Reshaping a helical minibinder against a cellulose binding domain

The binder covers a patch of beta strands and adjoining loops on a cellulose binding domain-containing protein from Micromonospora. Two tryptophans lie there among valines, threonines and other small or polar residues.

The target sequence is MNVLAPGGHRGLGVLGPPRRSPSPPASTCALRFSKDTDWGNGYVATVEIVNTGASALDGWTLTWTWPTGWQQVSSGWSANWSQVGTEVRVTSTPDNRRLAAGGGSTSAGFVGTYSGPNVLPGAFRLNGTVCTTR

The 64-residue starting binder is MEEDYEEMLRLLREAFPEEEFEKKKAKFEKIIEKIKNEEDVKKFFEAVKAQLRDLLRRRRRRRR

The predicted pose of the binder on its target:
């Protein structure tokens, strides 16, 4: 009895369009940074973290570096927030640590402050991997 | 908590004209709805109040 390798397919197998160009290796997450309101020396913002990869996450750490020395996270919610120097670290809670593959998402928010130009971070990393920004 | 919210609104109204006040109030209310526990809501109120107090203090000095 010969067991054939998967060969020619007789069915009408229509694959969806090949929308998956070879991606840069780092893009398994997306990060949306929204400044909800600003009052001149401070603001409220929301970060939405999306797992766009093929594997679920259980536990996550979001990081970024402020471009300037005067940008601060003053207080934050829905995650564990900290900042040392210009480096911000946002870690999951037991309630939001699980992000399903293929679009699982969560949000966290913070009050930021600044005393000079308020420049968006150049990159956001989730578990060490650079995210696309949306 | 009601006292923190009302104080935040008082400062916000002092800091901005009525149209801007209403827009920012609506955004703050949407943010508060997403915060799941009272401790985080309190952090939000205290952080915003501190910033508004500082803003108002700075404006007073600069108008001279």
């Amino acid at each position: 009895m010969n067991v054939l390798a998967p060969g020619g397919h007789r069915g009408l197998g229509v694959l969806g369009p090949p929308r998956r160009s070879p991606s840069p290796p780092a893009s398994t997450c997306a990060l949306r940074f929204s400044k909800d309101t600003d009052w001149g020396n401070g603001y409220v913002a929301t970060v939405e973290i999306v797992n766009t990869g093929a594997s679920a996450l259980d536990g996550w750490t979001l990081t970024w570096t402020w471009p300037t020395g005067w940008q601060q996270v003053s207080s934050g919610w829905s995650a564990n927030w900290s900042q040392v120097g210009t480096e911000v670290r946002v870690t999951s809670t037991p309630d939001n640590r699980r992000l399903a593959a293929g679009g699982g998402s969560t949000s966290a928010g913070f009050v930021g402050t600044y005393s000079g130009p308020n420049v968006l971070p150049g990159a956001f990393r989730l578990n060490g991997t650079v995210c696309t920004t949306r | 908590m009601e006292e923190d919210y009302e104080e935040m609104l008082r400062l916000l109204r002092e800091a901005f004209p009525e149209e801007e006040f209403e827009k920012k109030k609506a955004k703050f209310e949407k943010i508060i709805e997403k915060i799941k526990n009272e401790e985080d809501v309190k952090k939000f109120f205290e952080a915003v109040k501190a910033q508004l107090r500082d803003l108002l203090r700075r404006r007073r000095r600069r108008r001279r």

Binder helix 2 runs over target Asp36 to Trp39, while helix 3 reaches from target Trp77 across Val111 to Trp39 and Asn41. Every structure and outcome here is computed, with a prediction of the interface standing in for an assay. Each step makes one swap in the binder and compares it with the incumbent, the best design so far.

The first swap, p.Lys27His, underperforms in silico. The helix 2 lysine donates a hydrogen bond to the backbone of target Asp36, whereas histidine only grazes Asp36 and Thr37. The shorter side chain probably lacks the reach, and contacts gained elsewhere do not compensate.

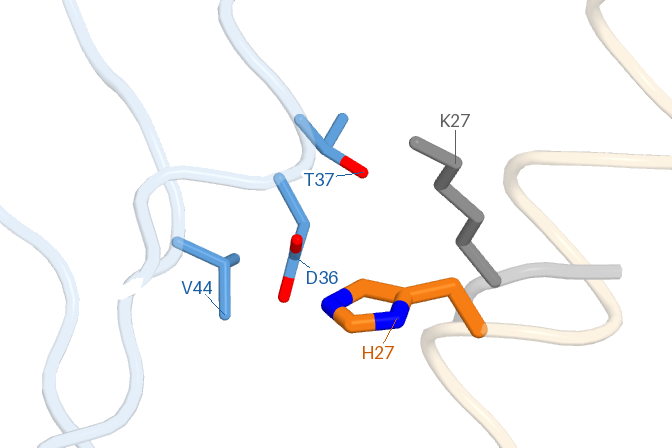
The p.Lys27His swap beside target Asp36, Thr37 and Val44, with the old side chain gray, the new one orange and the target's residues blue. Here and below, any dashes link polar atoms that lie close in one sampled model; a bond that most other predictions lack is treated as absent in the text.

One turn along, p.Ile31Val makes no real difference. Valine packs against the same target residues as isoleucine, Asp36, Val44 and Trp77, so the missing carbon seems dispensable. The starting design stays.

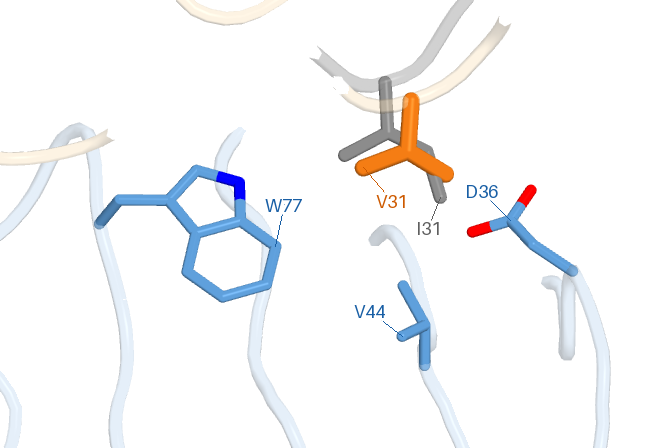
The p.Ile31Val swap with target Asp36, Val44 and Trp77.

The calculation strongly disfavors p.Phe16Tyr. This loop phenylalanine rests on target Trp39, and with tyrosine the binder can no longer be placed reliably. The added hydroxyl may be hard to accommodate, though there is no trustworthy structure to show why.

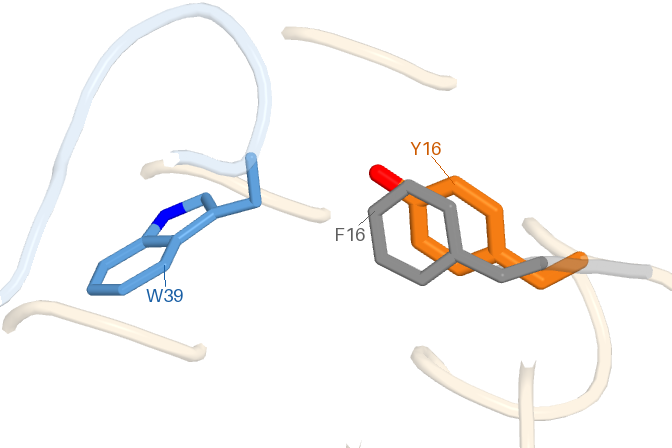
The p.Phe16Tyr swap next to target Trp39.

Next, p.Ile31Arg underperforms the incumbent. Arginine forms a salt bridge with target Asp36 and both hydrogen bonds to and packs against Thr46, but gives up Val44 and Trp77. The new polar contacts apparently do not repay the nonpolar packing that both isoleucine and valine provide.

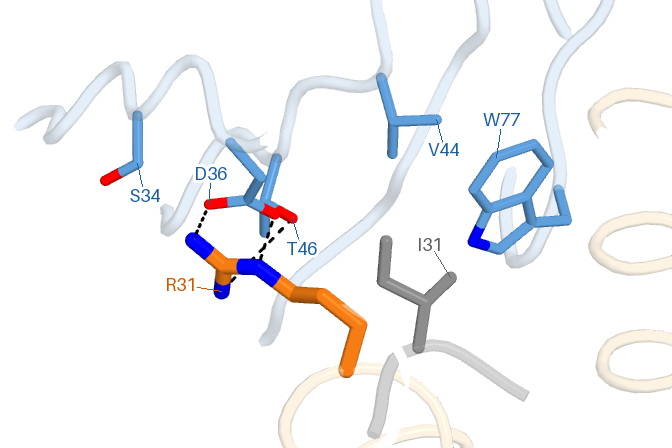
The p.Ile31Arg swap among target Asp36, Val44, Thr46 and Trp77.

On helix 3, p.Asp40Leu is heavily disfavored by the calculation. Aspartate lies against target Trp77 and hydrogen bonds to the backbone of Ser78. Leucine cannot make that bond, but the variant yields no dependable model of the complex, leaving the cause uncertain.

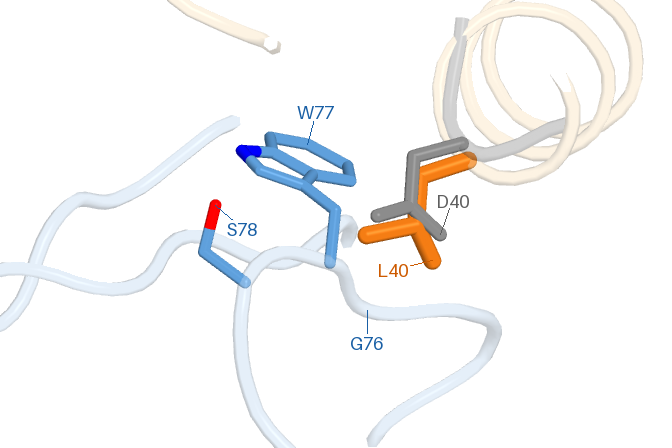
The p.Asp40Leu variant laid onto the earlier design's pose, near target Gly76, Trp77 and Ser78.

With p.Phe44Tyr, the design underperforms in silico. The helix 3 phenylalanine packs on target Val44 and Trp77, and tyrosine keeps only Trp77. A hydroxyl may be unwelcome beside such nonpolar neighbors.

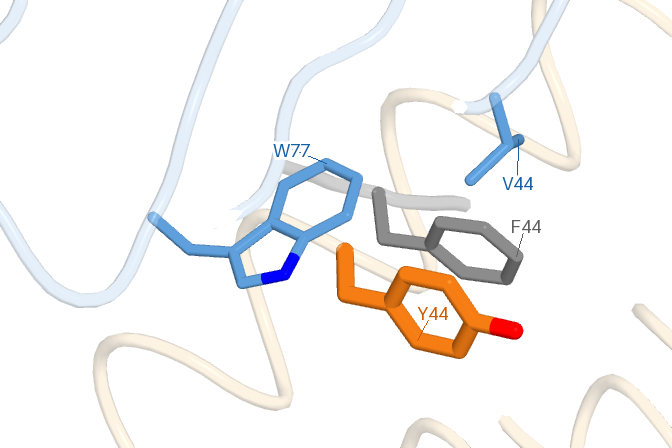
The p.Phe44Tyr swap with target Val44 and Trp77.

Further along helix 3, p.Gln51Ser outperforms the starting design by a wide margin in silico and becomes the incumbent. Glutamine packs on target Trp39 and Thr113. Serine still packs on Trp39, hydrogen bonds to Trp39 and Asn41, and adds a backbone hydrogen bond to Asn41. Binder Val48 now meets target Trp39, and binder Phe44 meets target Val111, which suggests the whole helix seats better.

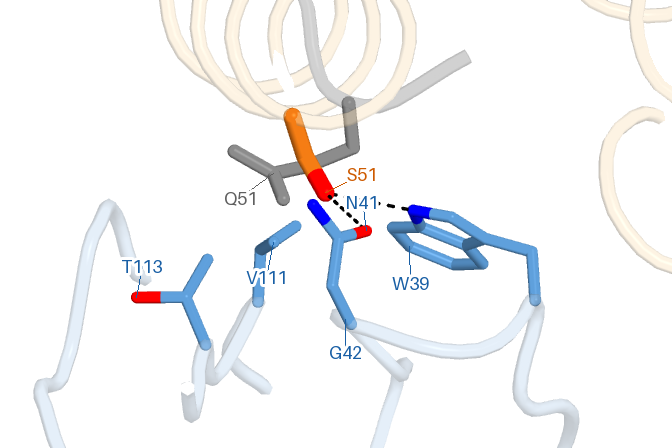
The p.Gln51Ser swap among target Trp39, Asn41, Val111 and Thr113.

On this Ser51 background, p.Phe44Ile comes out about even and is not kept. Isoleucine holds on to target Trp77 and lets go of Val111, so an aromatic ring appears optional here.

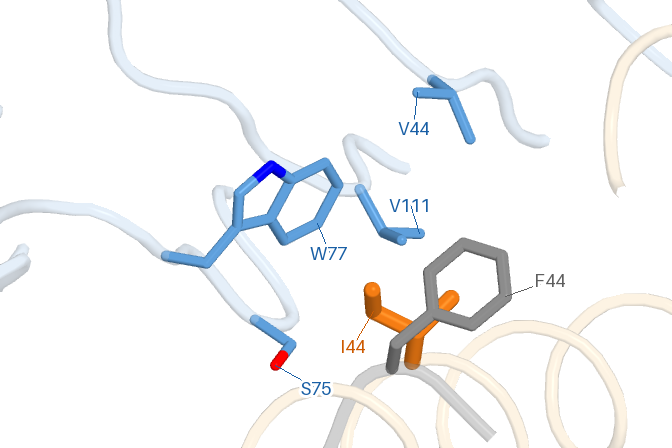
The p.Phe44Ile swap near target Trp77 and Val111.

The calculation is indifferent to p.Phe16Asn. Asparagine makes no lasting contact where phenylalanine touched target Trp39, and binder Lys24 loses its bond to the backbone of target Asp38. Neither interaction seems essential in this design.

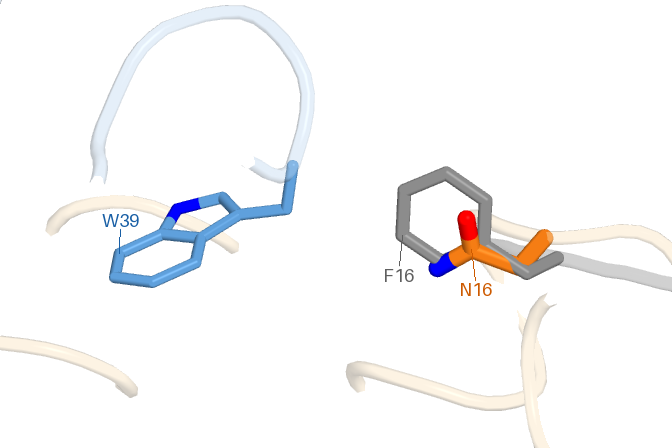
The p.Phe16Asn swap beside target Trp39.

Back on helix 2, p.Phe28Tyr badly underperforms in silico. Both rings pack on target Thr37 and Trp39, while binder Lys27 loses its contact with Thr37 and binder Leu55 gains one with Trp39. These small shifts do not explain so large a drop, though burying a hydroxyl might.

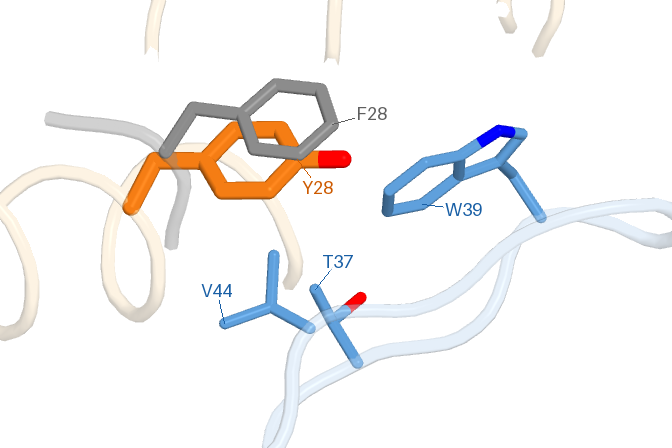
The p.Phe28Tyr swap with target Thr37, Trp39 and Val44.

At the same position, p.Phe28Asp is strongly disfavored by the calculation. Aspartate only brushes target Thr37 and leaves Trp39 altogether. Taken with tyrosine, this suggests the site needs a side chain that is both large and nonpolar.

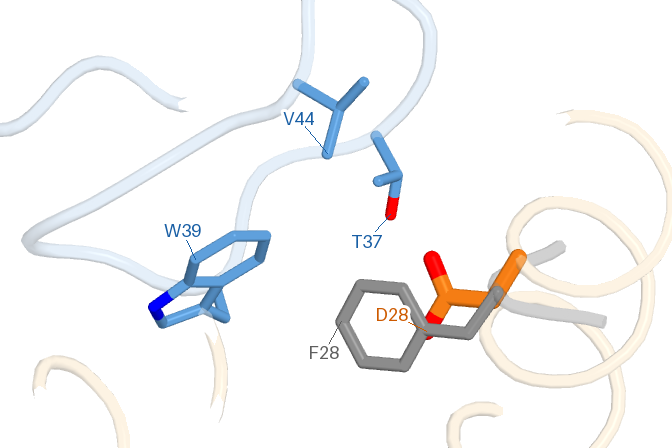
The p.Phe28Asp swap with target Thr37, Trp39 and Val44.

The p.Lys24Tyr swap runs level with the incumbent. Like the helix 2 lysine, tyrosine hydrogen bonds to the backbone of target Asp38 and packs on Trp39, and it adds packing on Asp38. The positive charge seems unnecessary, and the extra contact earns nothing.

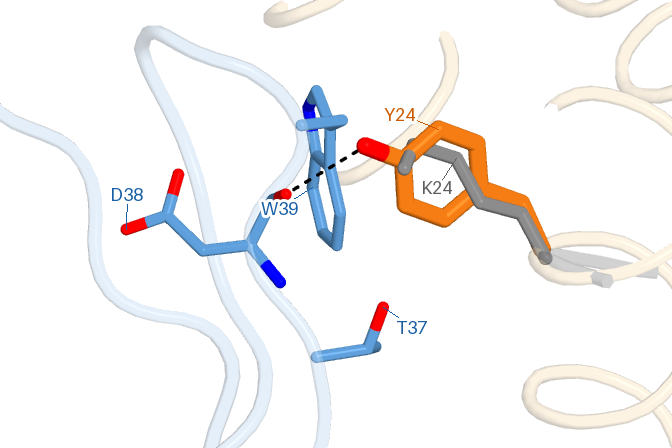
The p.Lys24Tyr swap near target Thr37, Asp38 and Trp39.

In the arginine-rich tail, p.Arg62Ala leaves the prediction essentially unchanged. Neither residue makes a persistent contact with the target, which probably explains the lack of effect.

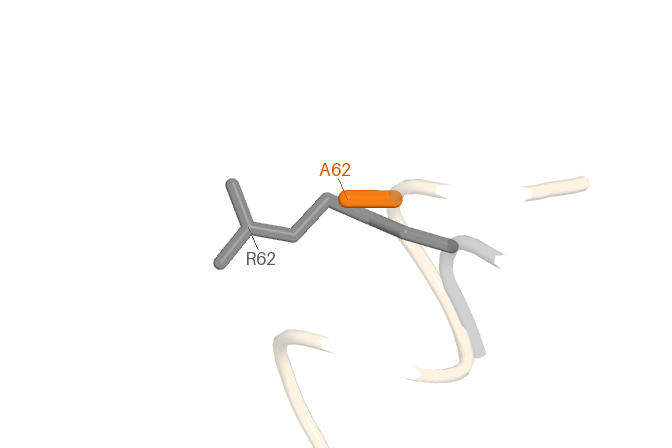
The p.Arg62Ala swap, with no target residue close enough to be drawn.

Tried again, now with Ser51 present, p.Phe16Tyr is disfavored by the calculation. This time tyrosine packs on target Trp39, as phenylalanine does, and also hydrogen bonds to its backbone. The contacts do not account for the decline. Since asparagine is tolerated, the trouble may be fitting the longer side chain.

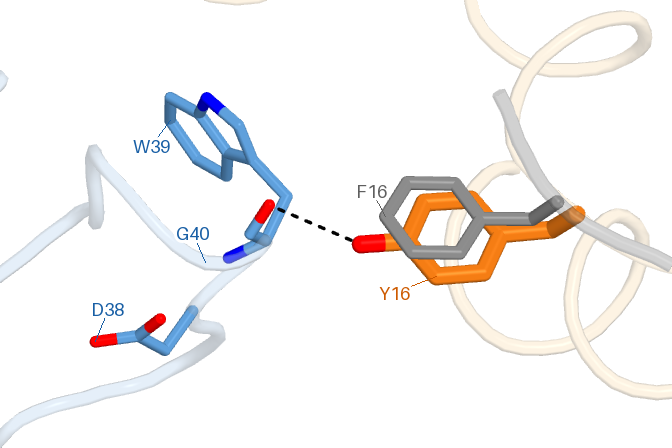
The p.Phe16Tyr swap beside target Asp38, Trp39 and Gly40.

With p.Ser51Leu, the result is roughly a tie, and serine stays. Leucine packs on target Trp39, Asn41 and Thr113 and keeps the backbone hydrogen bond to Asn41, although binder Leu55 loses touch with Asn41. So neither serine's hydroxyl nor its small size seems required. The backbone bond, which glutamine lacks, may matter more.

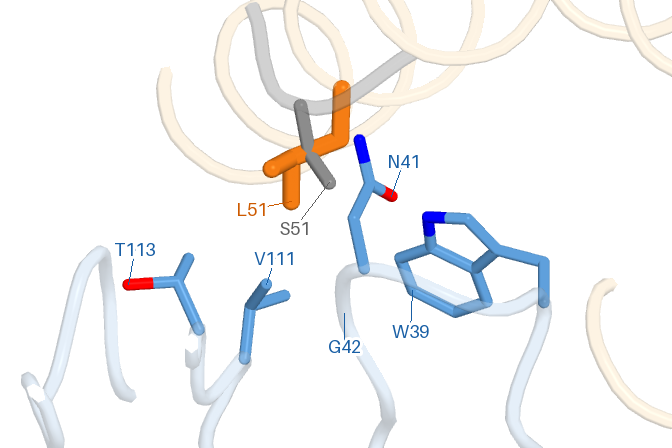
The p.Ser51Leu swap among target Trp39, Asn41 and Thr113.

The p.Asp40Tyr swap is neutral in silico. In this incumbent, aspartate only packs on target Trp77. Tyrosine covers Trp77 and Ser78, and binder Lys27 gains a salt bridge to target Asp36, without net benefit. Aspartate is thus replaceable here, but leucine was tried on a different background, so the two results give no simple rule.

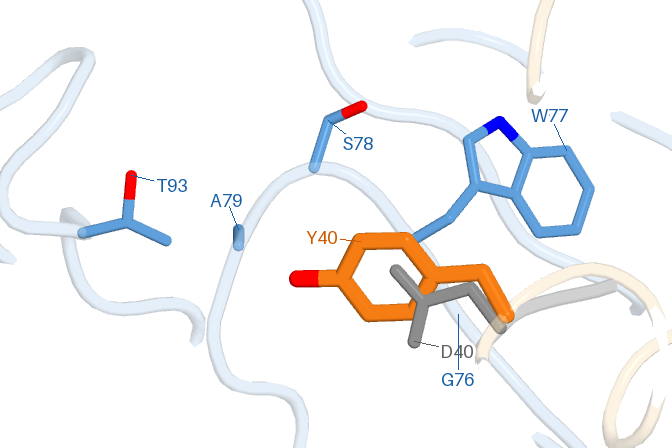
The p.Asp40Tyr swap near target Gly76, Trp77 and Ser78.

The p.Phe44Met swap is favored by the calculation and takes over as incumbent. Methionine packs on target Trp77 without phenylalanine's contact to Val111, and binder Lys24 comes off target Trp39. These losses do not explain a gain. Perhaps a flexible, nonpolar chain fits the tryptophan better than a rigid ring or branched isoleucine.

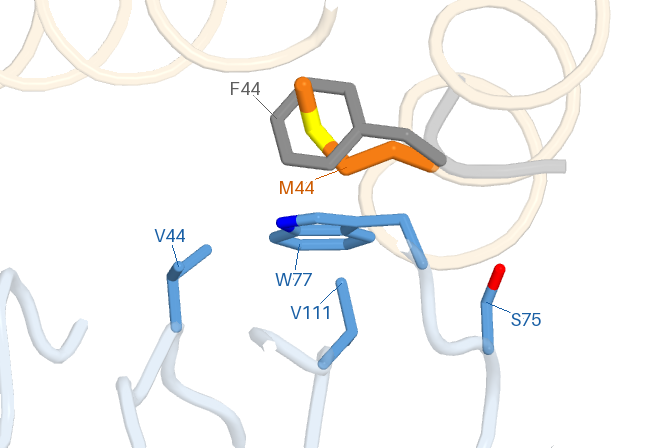
The p.Phe44Met swap near target Val44, Trp77 and Val111.

The best design of the run therefore carries p.Gln51Ser and p.Phe44Met. It far outperforms the starting design in silico, and its interface is predicted with confidence.

Its sequence is MEEDYEEMLRLLREAFPEEEFEKKKAKFEKIIEKIKNEEDVKKMFEAVKASLRDLLRRRRRRRR

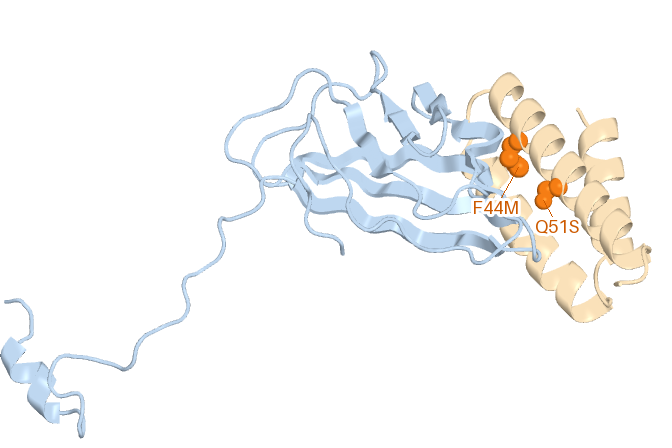
The final complex, with the target pale blue, the binder pale orange and the side chains changed by p.Phe44Met and p.Gln51Ser as orange spheres.

The predictions favor a binder that covers both target tryptophans with largely nonpolar side chains. Around target Trp39, they favor phenylalanine at binder position 28, with Val48 and Leu52 alongside, and serine or leucine at 51, where a backbone hydrogen bond reaches target Asn41. Against target Trp77, methionine does best at binder position 44, with phenylalanine and isoleucine acceptable. Position 31 suits isoleucine or valine against target Val44, and lysine is preferred to histidine at 27. Positions 24 and 62 tolerate the swaps tried, as do 16 for asparagine and 40 for tyrosine.

The predictions argue against tyrosine in place of phenylalanine at 16, 28 or 44, against aspartate at 28 or arginine at 31, and against leucine at 40 or glutamine at 51. On this surface, an added hydrogen bond or salt bridge does not by itself improve the computed interface.